# Editing a minibinder against a Maricaulis DUF4410 protein

A tyrosine on one of the target's strands, together with an arginine from a nearby helix, offered a platform for aromatic side chains at this site. The target was a DUF4410 domain-containing protein from Maricaulis, possibly just one domain of it, and the binder had 64 residues. All structures and outcomes here are computational predictions, not assay results.

Target sequence: MLRLMTKTFSLAAAAALSLSAGAALAAEPVSIAPIQIGDALAARADEIGEREFDRLKEILRSDLERELAGHLGENGSVLHVTIIDADPNRPTMAALAARPGLSMESFGIGGASLAAELVSSSGATLQTYSYAWRSHTISNAAYASTWSDARRTFNRFAAEIGDSIDTGIADGS

Starting binder: DDDYWAFIMSPNPILPGDVEVEVDEDKGIIYIYVSDKLPPGTKFTVRVRNKDNKVVAEIDYEVQ

Here is the predicted structure of the unmutated complex.
């Protein structure tokens, strides 16, 4: 039986612990493997459209390249990234073509679910990263483009990976 | 609340739905919800950032 167990932590005490974190540095350059579309998102191809998957990959790769710019190179670690799922703020062109009654004025809550694995040149997993976010505020969606919330999720995810690699933090704490 | 974001980092594979995080700034409490699908011994770190992208909490956890 699957369930979520709740654990509570003091915000102040947890902040003190983060100040003591040590890290093993992965010094080798990093390359970004072709970004993958996860099964949940792939199953939505008729709704979203295959071109949108390519667009999402391009956006996320661009964010990662920007955040990792000082680390990029061949013959080192490889970052494997998966877009597990993504929700548009507005109908995609495929959705508009397939569904009577939708319009470009329709909008909703968007976001994305993301995972990544950093693998050393020796094949060892150095770190995995996981982030999922959906907007809680529909009013922001009224001003959104098709992928505004997903792009926000991508930006945060890329920045986190960049920071982790900049500091050389390996999960060992 | 959109003022905090939480990232999960681990040497083991962890999917977004396996660990969920909520921050109650008013009470000063971080709630971490852990799926029982994760095997005992699984280690992960929850890193929480505020709206200025500053780390405000980092919590190491091992599944029992």
């Amino acid at each position: 039986m699957l369930r979520l167990m709740t654990k509570t932590f003091s915000l102040a005490a947890a902040a003190a612990l983060s100040l003591s974190a040590g890290a093993a540095l992965a010094a080798e350059p990093v390359s970004i493997a072709p970004i993958q579309i996860g099964d949940a998102l792939a199953a939505r191809a008729d709704e979203i459209g295959e071109r949108e998957f390519d667009r999402l990959k391009e956006i996320l790769r661009s964010d990662l390249e920007r955040e990792l710019a000082g680390h990029l190179g061949e013959n080192g670690s490889v970052l494997h990234v998966t877009i597990i799922d993504a929700d548009p703020n507005r109908p995609t062109m495929a959705a508009l073509a397939a569904r009577p009654g939708l319009s470009m004025e329709s909008f909703g809550i968007g976001g994305a679910s993301l995972a990544a694995e950093l693998v050393s040149s020796s094949g060892a997993t150095l770190q995995t990263y996981s982030y999922a976010w959906r907007s809680h505020t529909i009013s922001n969606a009224a001003y959104a483009s098709t992928w505004s919330d997903a792009r926000r999720t991508f930006n945060r995810f890329a920045a986190e990976i960049g920071d982790s690699i900049d500091t050389g933090i390996a999960d060992g704490s | 609340d959109d003022d905090y974001w939480a990232f999960i980092m681990s040497p083991n594979p962890i999917l977004p739905g396996d660990v969920e995080v909520e921050v109650d700034e008013d009470k000063g409490i971080i709630y971490i919800y852990v799926s029982d699908k994760l095997p005992p011994g699984t280690k992960f770190t929850v890193r929480v950032r505020n709206k200025d992208n500053k780390v405000v909490a980092e919590i190491d956890y091992e599944v029992q």

The binder's first strand paired with the target around Ser130, laying Trp5 and Phe7 against target Tyr131 and Arg156. Its third strand paired with the target's N-terminal segment, while its Arg47 and Arg49 formed salt bridges with target Glu160 and Asp163. Each variant was built from and compared with the reference, the best design up to that point.

## Pro16→Lys

Replacing binder Pro16 with lysine was predicted to be harmful. The loop proline had rested on target Ile84, Tyr131 and Ala132, a largely nonpolar patch that may suit a flexible, charged chain poorly. The variant could not be placed reliably, so its contacts were unknown.

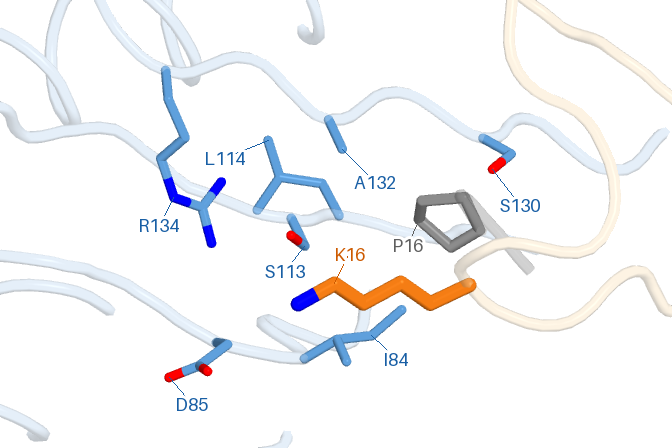
Pro16→Lys laid onto the reference pose near target Ile84 and Ala132, with the old side chain gray, the new one orange and target residues blue. Only one of the repeated predictions is pictured each time, with dashes for its possible hydrogen bonds; some don't hold up in repeat predictions, and the text doesn't count them.

## Trp5→Leu

Leucine in place of Trp5, on the binder's first strand, was predicted to be very harmful. No trustworthy pose emerged. Leucine is hydrophobic but lacks the flat ring that had lain against target Tyr131 and Arg156, which may explain the loss.

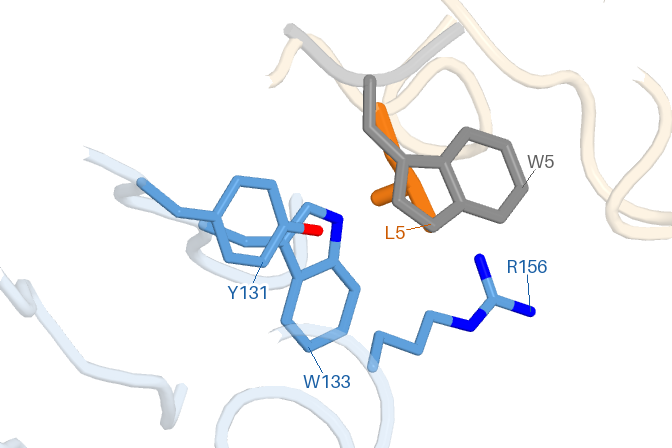
Trp5→Leu beside target Tyr131, Trp133 and Arg156.

## Val34→Trp and Ile59→Asp

Together, Val34→Trp and Ile59→Asp were predicted to be harmful, and the pose was uncertain. Binder Val34 had shared a backbone hydrogen bond with target Met5, and Ile59, on the fifth strand, had touched target Phe9 and Ala14. Either added bulk or a charge against nonpolar neighbors could have been responsible.

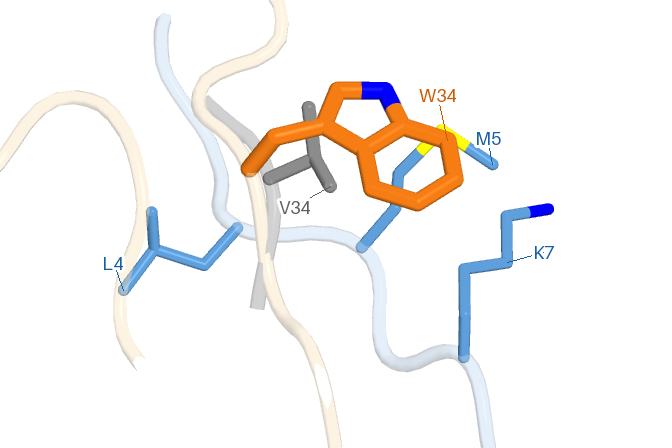
Val34→Trp laid onto the reference pose near target Leu4, Met5 and Lys7.

## Trp5→Phe

The edit Trp5→Phe was predicted to be helpful. The smaller ring kept the contacts with target Tyr131 and Arg156, and binder Asp1 reached target His136, although binder Glu58 left target Ser18. Given the leucine result, aromatic character seemed to matter more than size. This variant became the reference.

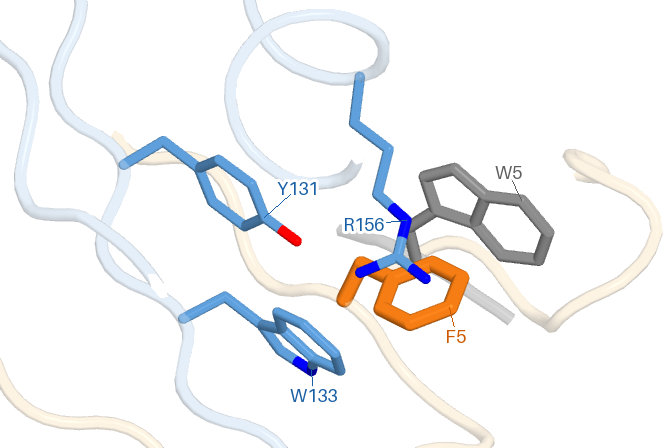
Trp5→Phe with target Tyr131, Trp133 and Arg156.

## Glu25→Val

Swapping binder Glu25 for valine was predicted to be harmless, with no gain to justify keeping it. Neither residue made lasting contact with the target from this loop, and the loss of binder Asp1's contact with target His136 had little apparent cost.

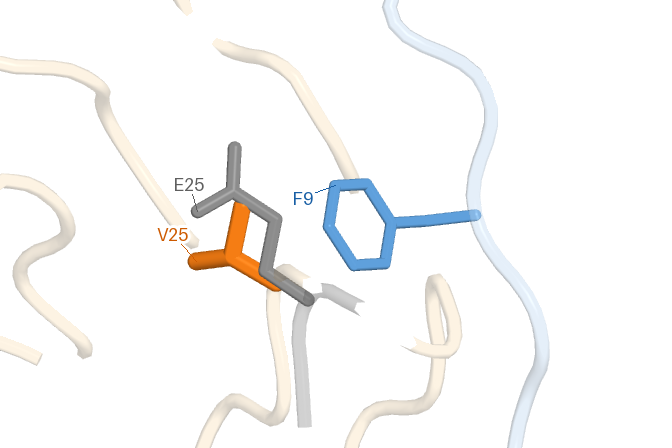
Glu25→Val near target Phe9.

## Ile8→Tyr

Tyrosine at binder position 8 was predicted to be very harmful and left the binding mode unresolved. Ile8 had lain against target Ser130 and hydrogen-bonded to it backbone to backbone. A branched, strand-favoring side chain may support that pairing better than a long ring.

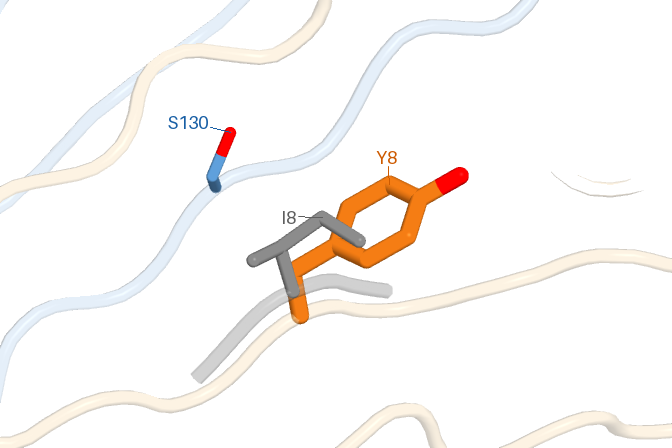
Ile8→Tyr beside target Ser130.

## Met9→Arg

On the binder's first strand, Met9→Arg was predicted to be very helpful. Methionine had simply leaned on target Tyr129. Arginine kept that contact, added target Gln127 and Ser164, and formed salt bridges with target Glu160 and Asp163. Its long stem and charged tip apparently suited a spot where an aromatic ring bordered an acidic helix. Binder Asp2 also gained a hydrogen bond to target His136, and the variant became the reference.

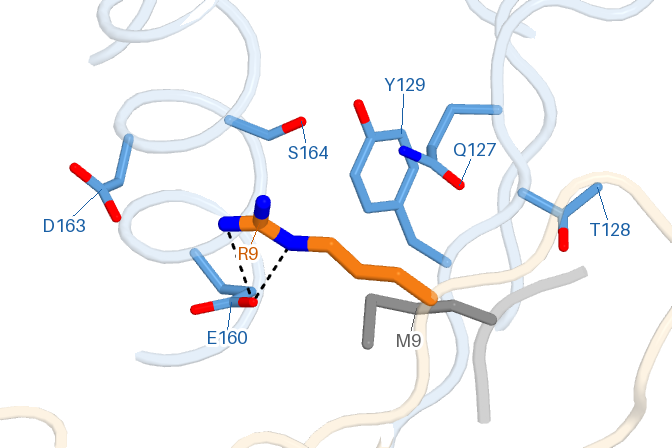
Met9→Arg with target Gln127, Tyr129, Glu160, Asp163 and Ser164.

## Val34→Trp and Asp36→Val

Combining Val34→Trp with Asp36→Val was predicted to be very harmful. The tryptophan kept the backbone bond to target Met5 and spread over target Met5, Thr6 and Lys7. The loop valine met target Met5, whereas aspartate had only grazed target Leu2. Elsewhere, however, binder Arg9 lost target Glu160 and Ser164. That loss may have outweighed the new packing, though neither edit could be blamed alone.

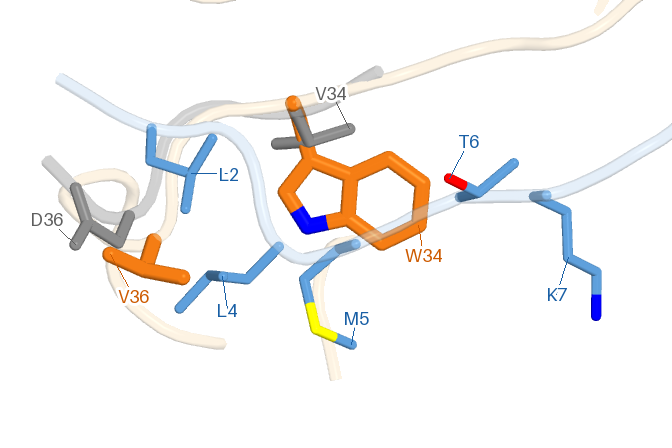
Val34→Trp and Asp36→Val along target Leu2, Met5, Thr6 and Lys7.

## Leu15→Tyr and Val34→Leu

The pair Leu15→Tyr and Val34→Leu was predicted to be harmless but no improvement, and was not retained. Binder loop position 15 went from brushing target Ile84 and Ser130 to resting on target Ala115. Leu34 preserved the backbone bond to target Met5 and added target Lys7. Extra contact did not by itself make a better design.

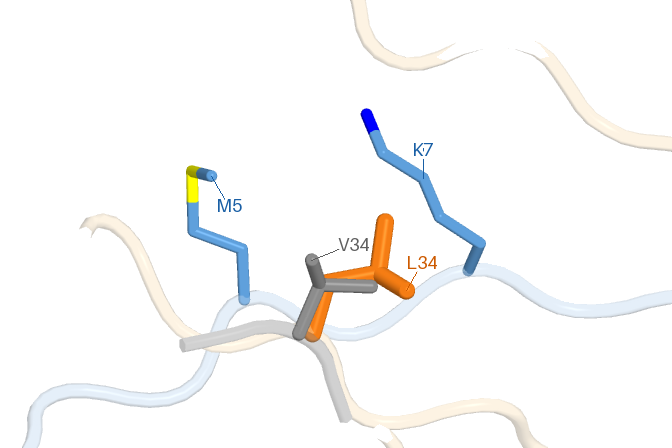
Val34→Leu beside target Met5 and Lys7.

## Glu58→Asp

Shortening Glu58 to aspartate, on the binder's fifth strand, was predicted to be harmful. Glutamate had skimmed target Ala15 and Ala16, and aspartate lay just as loosely by target Ala14, Leu17 and Ser18. These faint contacts explained little. Aspartate's poor fit to strands may have contributed, as may binder Arg9's loss of target Gln127.

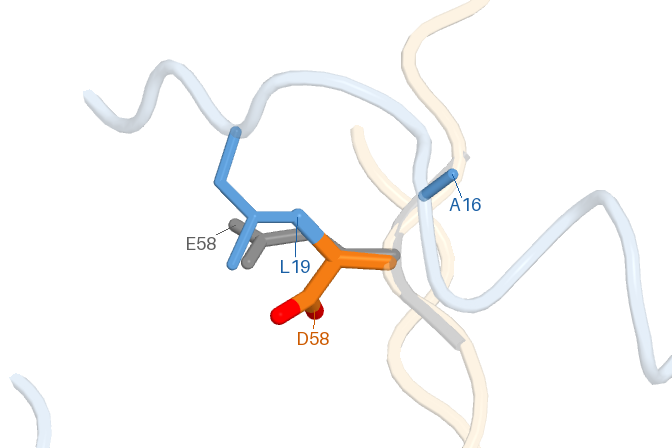
Glu58→Asp near target Ala16 and Leu19.

## Ala57→Phe

Enlarging binder Ala57 to phenylalanine was predicted to be very harmful. This fifth-strand position merely traded a glancing contact with target Ala14 for one with target Phe9. Farther away, binder Arg9 lost target Glu160 and Ser164, and binder Asp2 changed hydrogen-bond partners, suggesting that the bulk disturbed the wider interface.

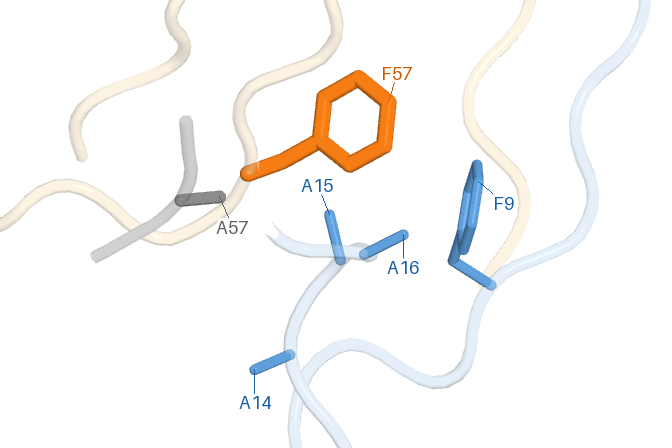
Ala57→Phe near target Phe9, Ala14, Ala15 and Ala16.

## Phe5→Thr and Ile8→Arg

Made jointly, Phe5→Thr and Ile8→Arg were predicted to be very harmful. Threonine touched and hydrogen-bonded to target Tyr131 but gave up the ring's contacts with target Trp133 and Arg156. Arginine kept the backbone pairing with target Ser130 and added a hydrogen bond to it, while binder Asp2 lost target His136. The result fitted a need for a ring at position 5, although Arg8 could have contributed.

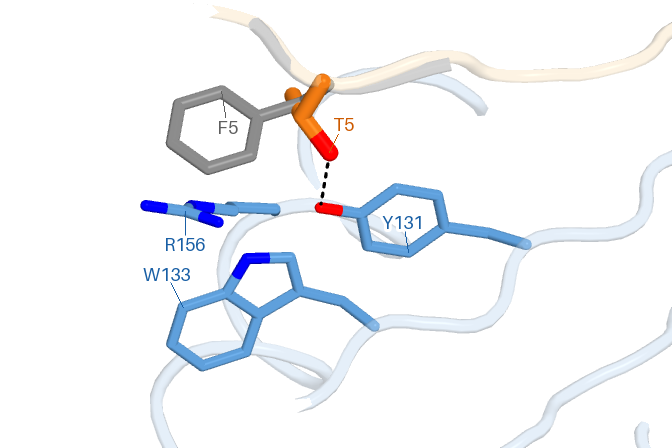
Phe5→Thr with target Tyr131, Trp133 and Arg156.

## Pro16→Leu

Leucine at binder position 16 was predicted to be harmful. It retained proline's contacts with target Ile84 and Ser113 but lost target Tyr131 and Ala132. Since both a charged and a nonpolar replacement fared worse, proline's compact shape or its stiffening of the loop probably mattered.

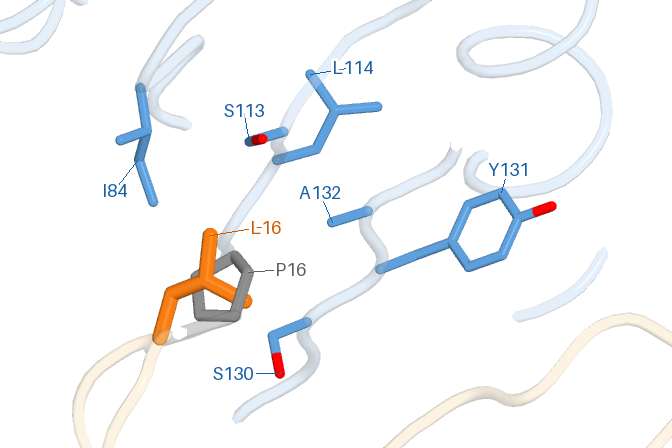
Pro16→Leu with target Ile84, Ser113, Tyr131 and Ala132.

## Tyr31→Lys and Tyr61→Val

The double edit Tyr31→Lys and Tyr61→Val was predicted to be helpful. On the binder's third strand, Tyr31 had covered target Thr6 and Thr8, whereas lysine only brushed target Leu4 and Thr6. On the fifth, position 61 moved from target Lys7 to Met5.

The strand pairing slid by two residues, with binder Ile30 now bonding to the backbone of target Lys7 instead of Phe9. Binder Ser10 and Pro13 also gained contacts with target Thr128, and binder Glu20 with target Leu2. Removing the two rings may have allowed this arrangement, but neither edit was tested alone. Both entered the reference.

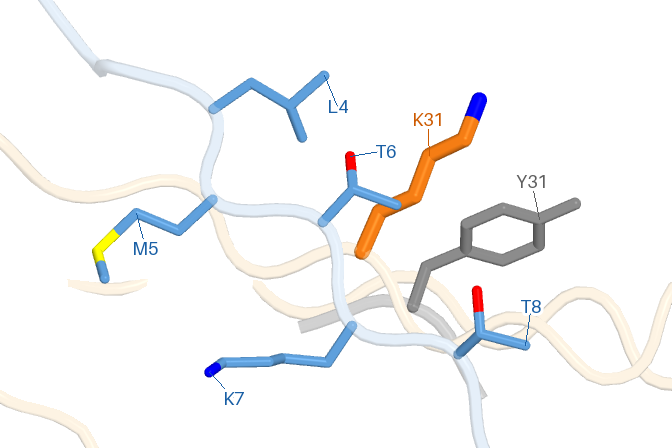
Tyr31→Lys beside target Leu4, Thr6 and Thr8.

## Ile30→Val

Trimming Ile30 to valine, on the binder's third strand, was predicted to be harmless, and the reference stood. The backbone bond to target Lys7 survived while the contact with target Phe9 disappeared, suggesting that this packing was dispensable.

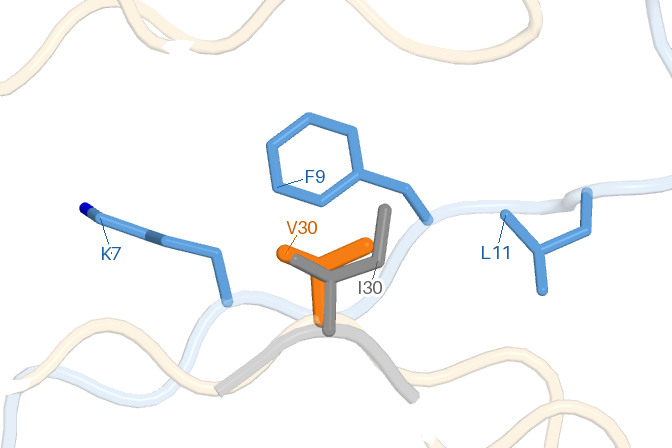
Ile30→Val near target Lys7, Phe9 and Leu11.

## Ile29→Glu and Ile30→Val

Pairing Ile29→Glu with Ile30→Val was predicted to be harmless, without displacing the reference. Binder position 29 stayed at the fringe, near target Thr8 and Phe9, which probably let it accept a charge. This time binder Val30 touched target Phe9 but lacked the backbone bond to target Lys7, so neither contact seemed essential on its own.

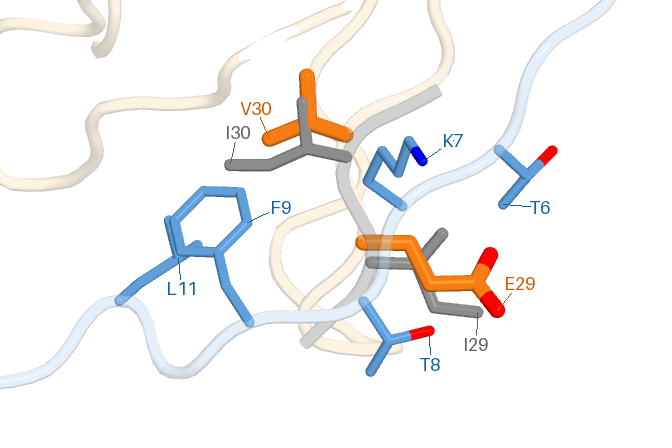
Ile29→Glu and Ile30→Val along target Lys7, Thr8 and Phe9.

## Ser35→Val

On the binder's third strand, Ser35→Val was predicted to be harmful. Serine had hardly engaged the target's first three residues, while valine settled against target Leu2. However, binder Ser10 and Pro13 lost contacts with target Thr128, and binder Tyr4 with target Leu11, perhaps costing more than the new contact supplied.

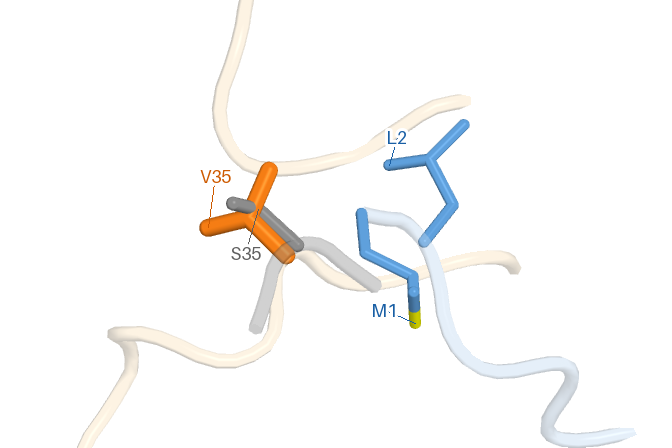
Ser35→Val beside target Met1 and Leu2.

## Arg47→Lys

Exchanging Arg47 for lysine, on the binder's fourth strand, was predicted to be very harmful. Lysine kept the salt bridges to target Glu160 and Asp163, so local contacts did not explain the drop. Binder Arg9, though, lost target Glu160 and Ser164, and binder Ser10 lost a hydrogen bond to target Thr128. Arginine's broad tip may have helped organize the surrounding charged network.

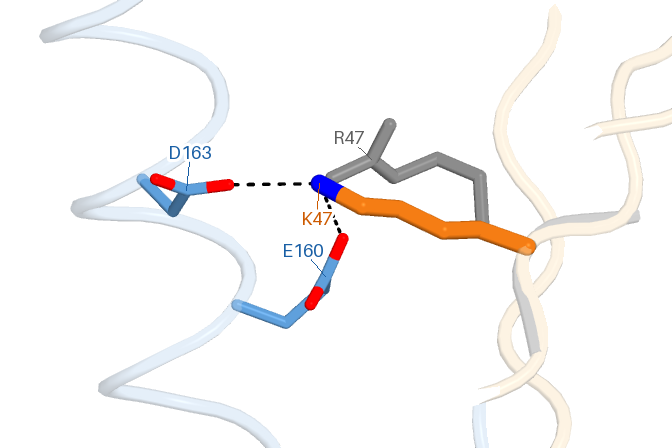
Arg47→Lys with target Glu160 and Asp163.

## What this target wants from a binder

The best design carried Trp5→Phe, Met9→Arg, Tyr31→Lys and Tyr61→Val. It was predicted to be a large improvement on the start, with a confidently modelled interface.

Final binder: DDDYFAFIRSPNPILPGDVEVEVDEDKGIIKIYVSDKLPPGTKFTVRVRNKDNKVVAEIDVEVQ

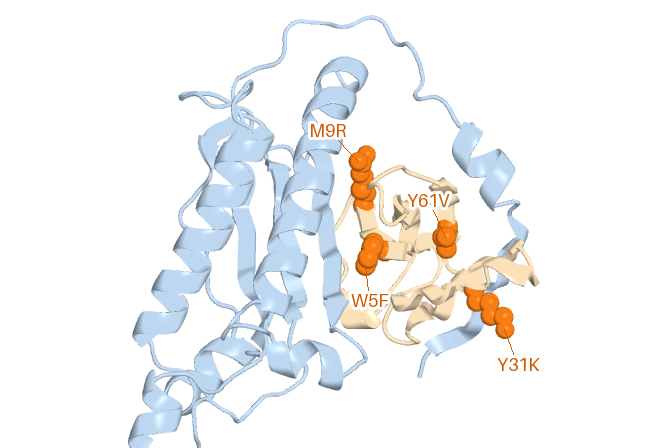
The final complex, with the target pale blue, the binder pale orange and side chains that differ from the start as orange spheres.

The predictions favored an aromatic ring at binder position 5, with phenylalanine the best tried, against target Tyr131, Trp133 and Arg156. Binder Phe7, never varied, shared that surface. They also favored arginines at binder positions 9 and 47, alongside the untested Arg49, facing the helix bearing target Glu160 and Asp163. Isoleucine was preferred at binder position 8, paired with target Ser130, and proline at 16, over target Ile84 and Ala132.

Along the target's N-terminal strand, the predictions favored backbone pairing with binder Lys31 and Val61 in combination, while binder positions 25, 29 and 30 tolerated the changes tried. They disfavored large rings at binder positions 8 and 57, aspartate at 58, valine at 35 and both combinations containing Trp34. New packing deserved particular caution when it came at the expense of binder Arg9's salt bridge to target Glu160 or the contacts around target Thr128.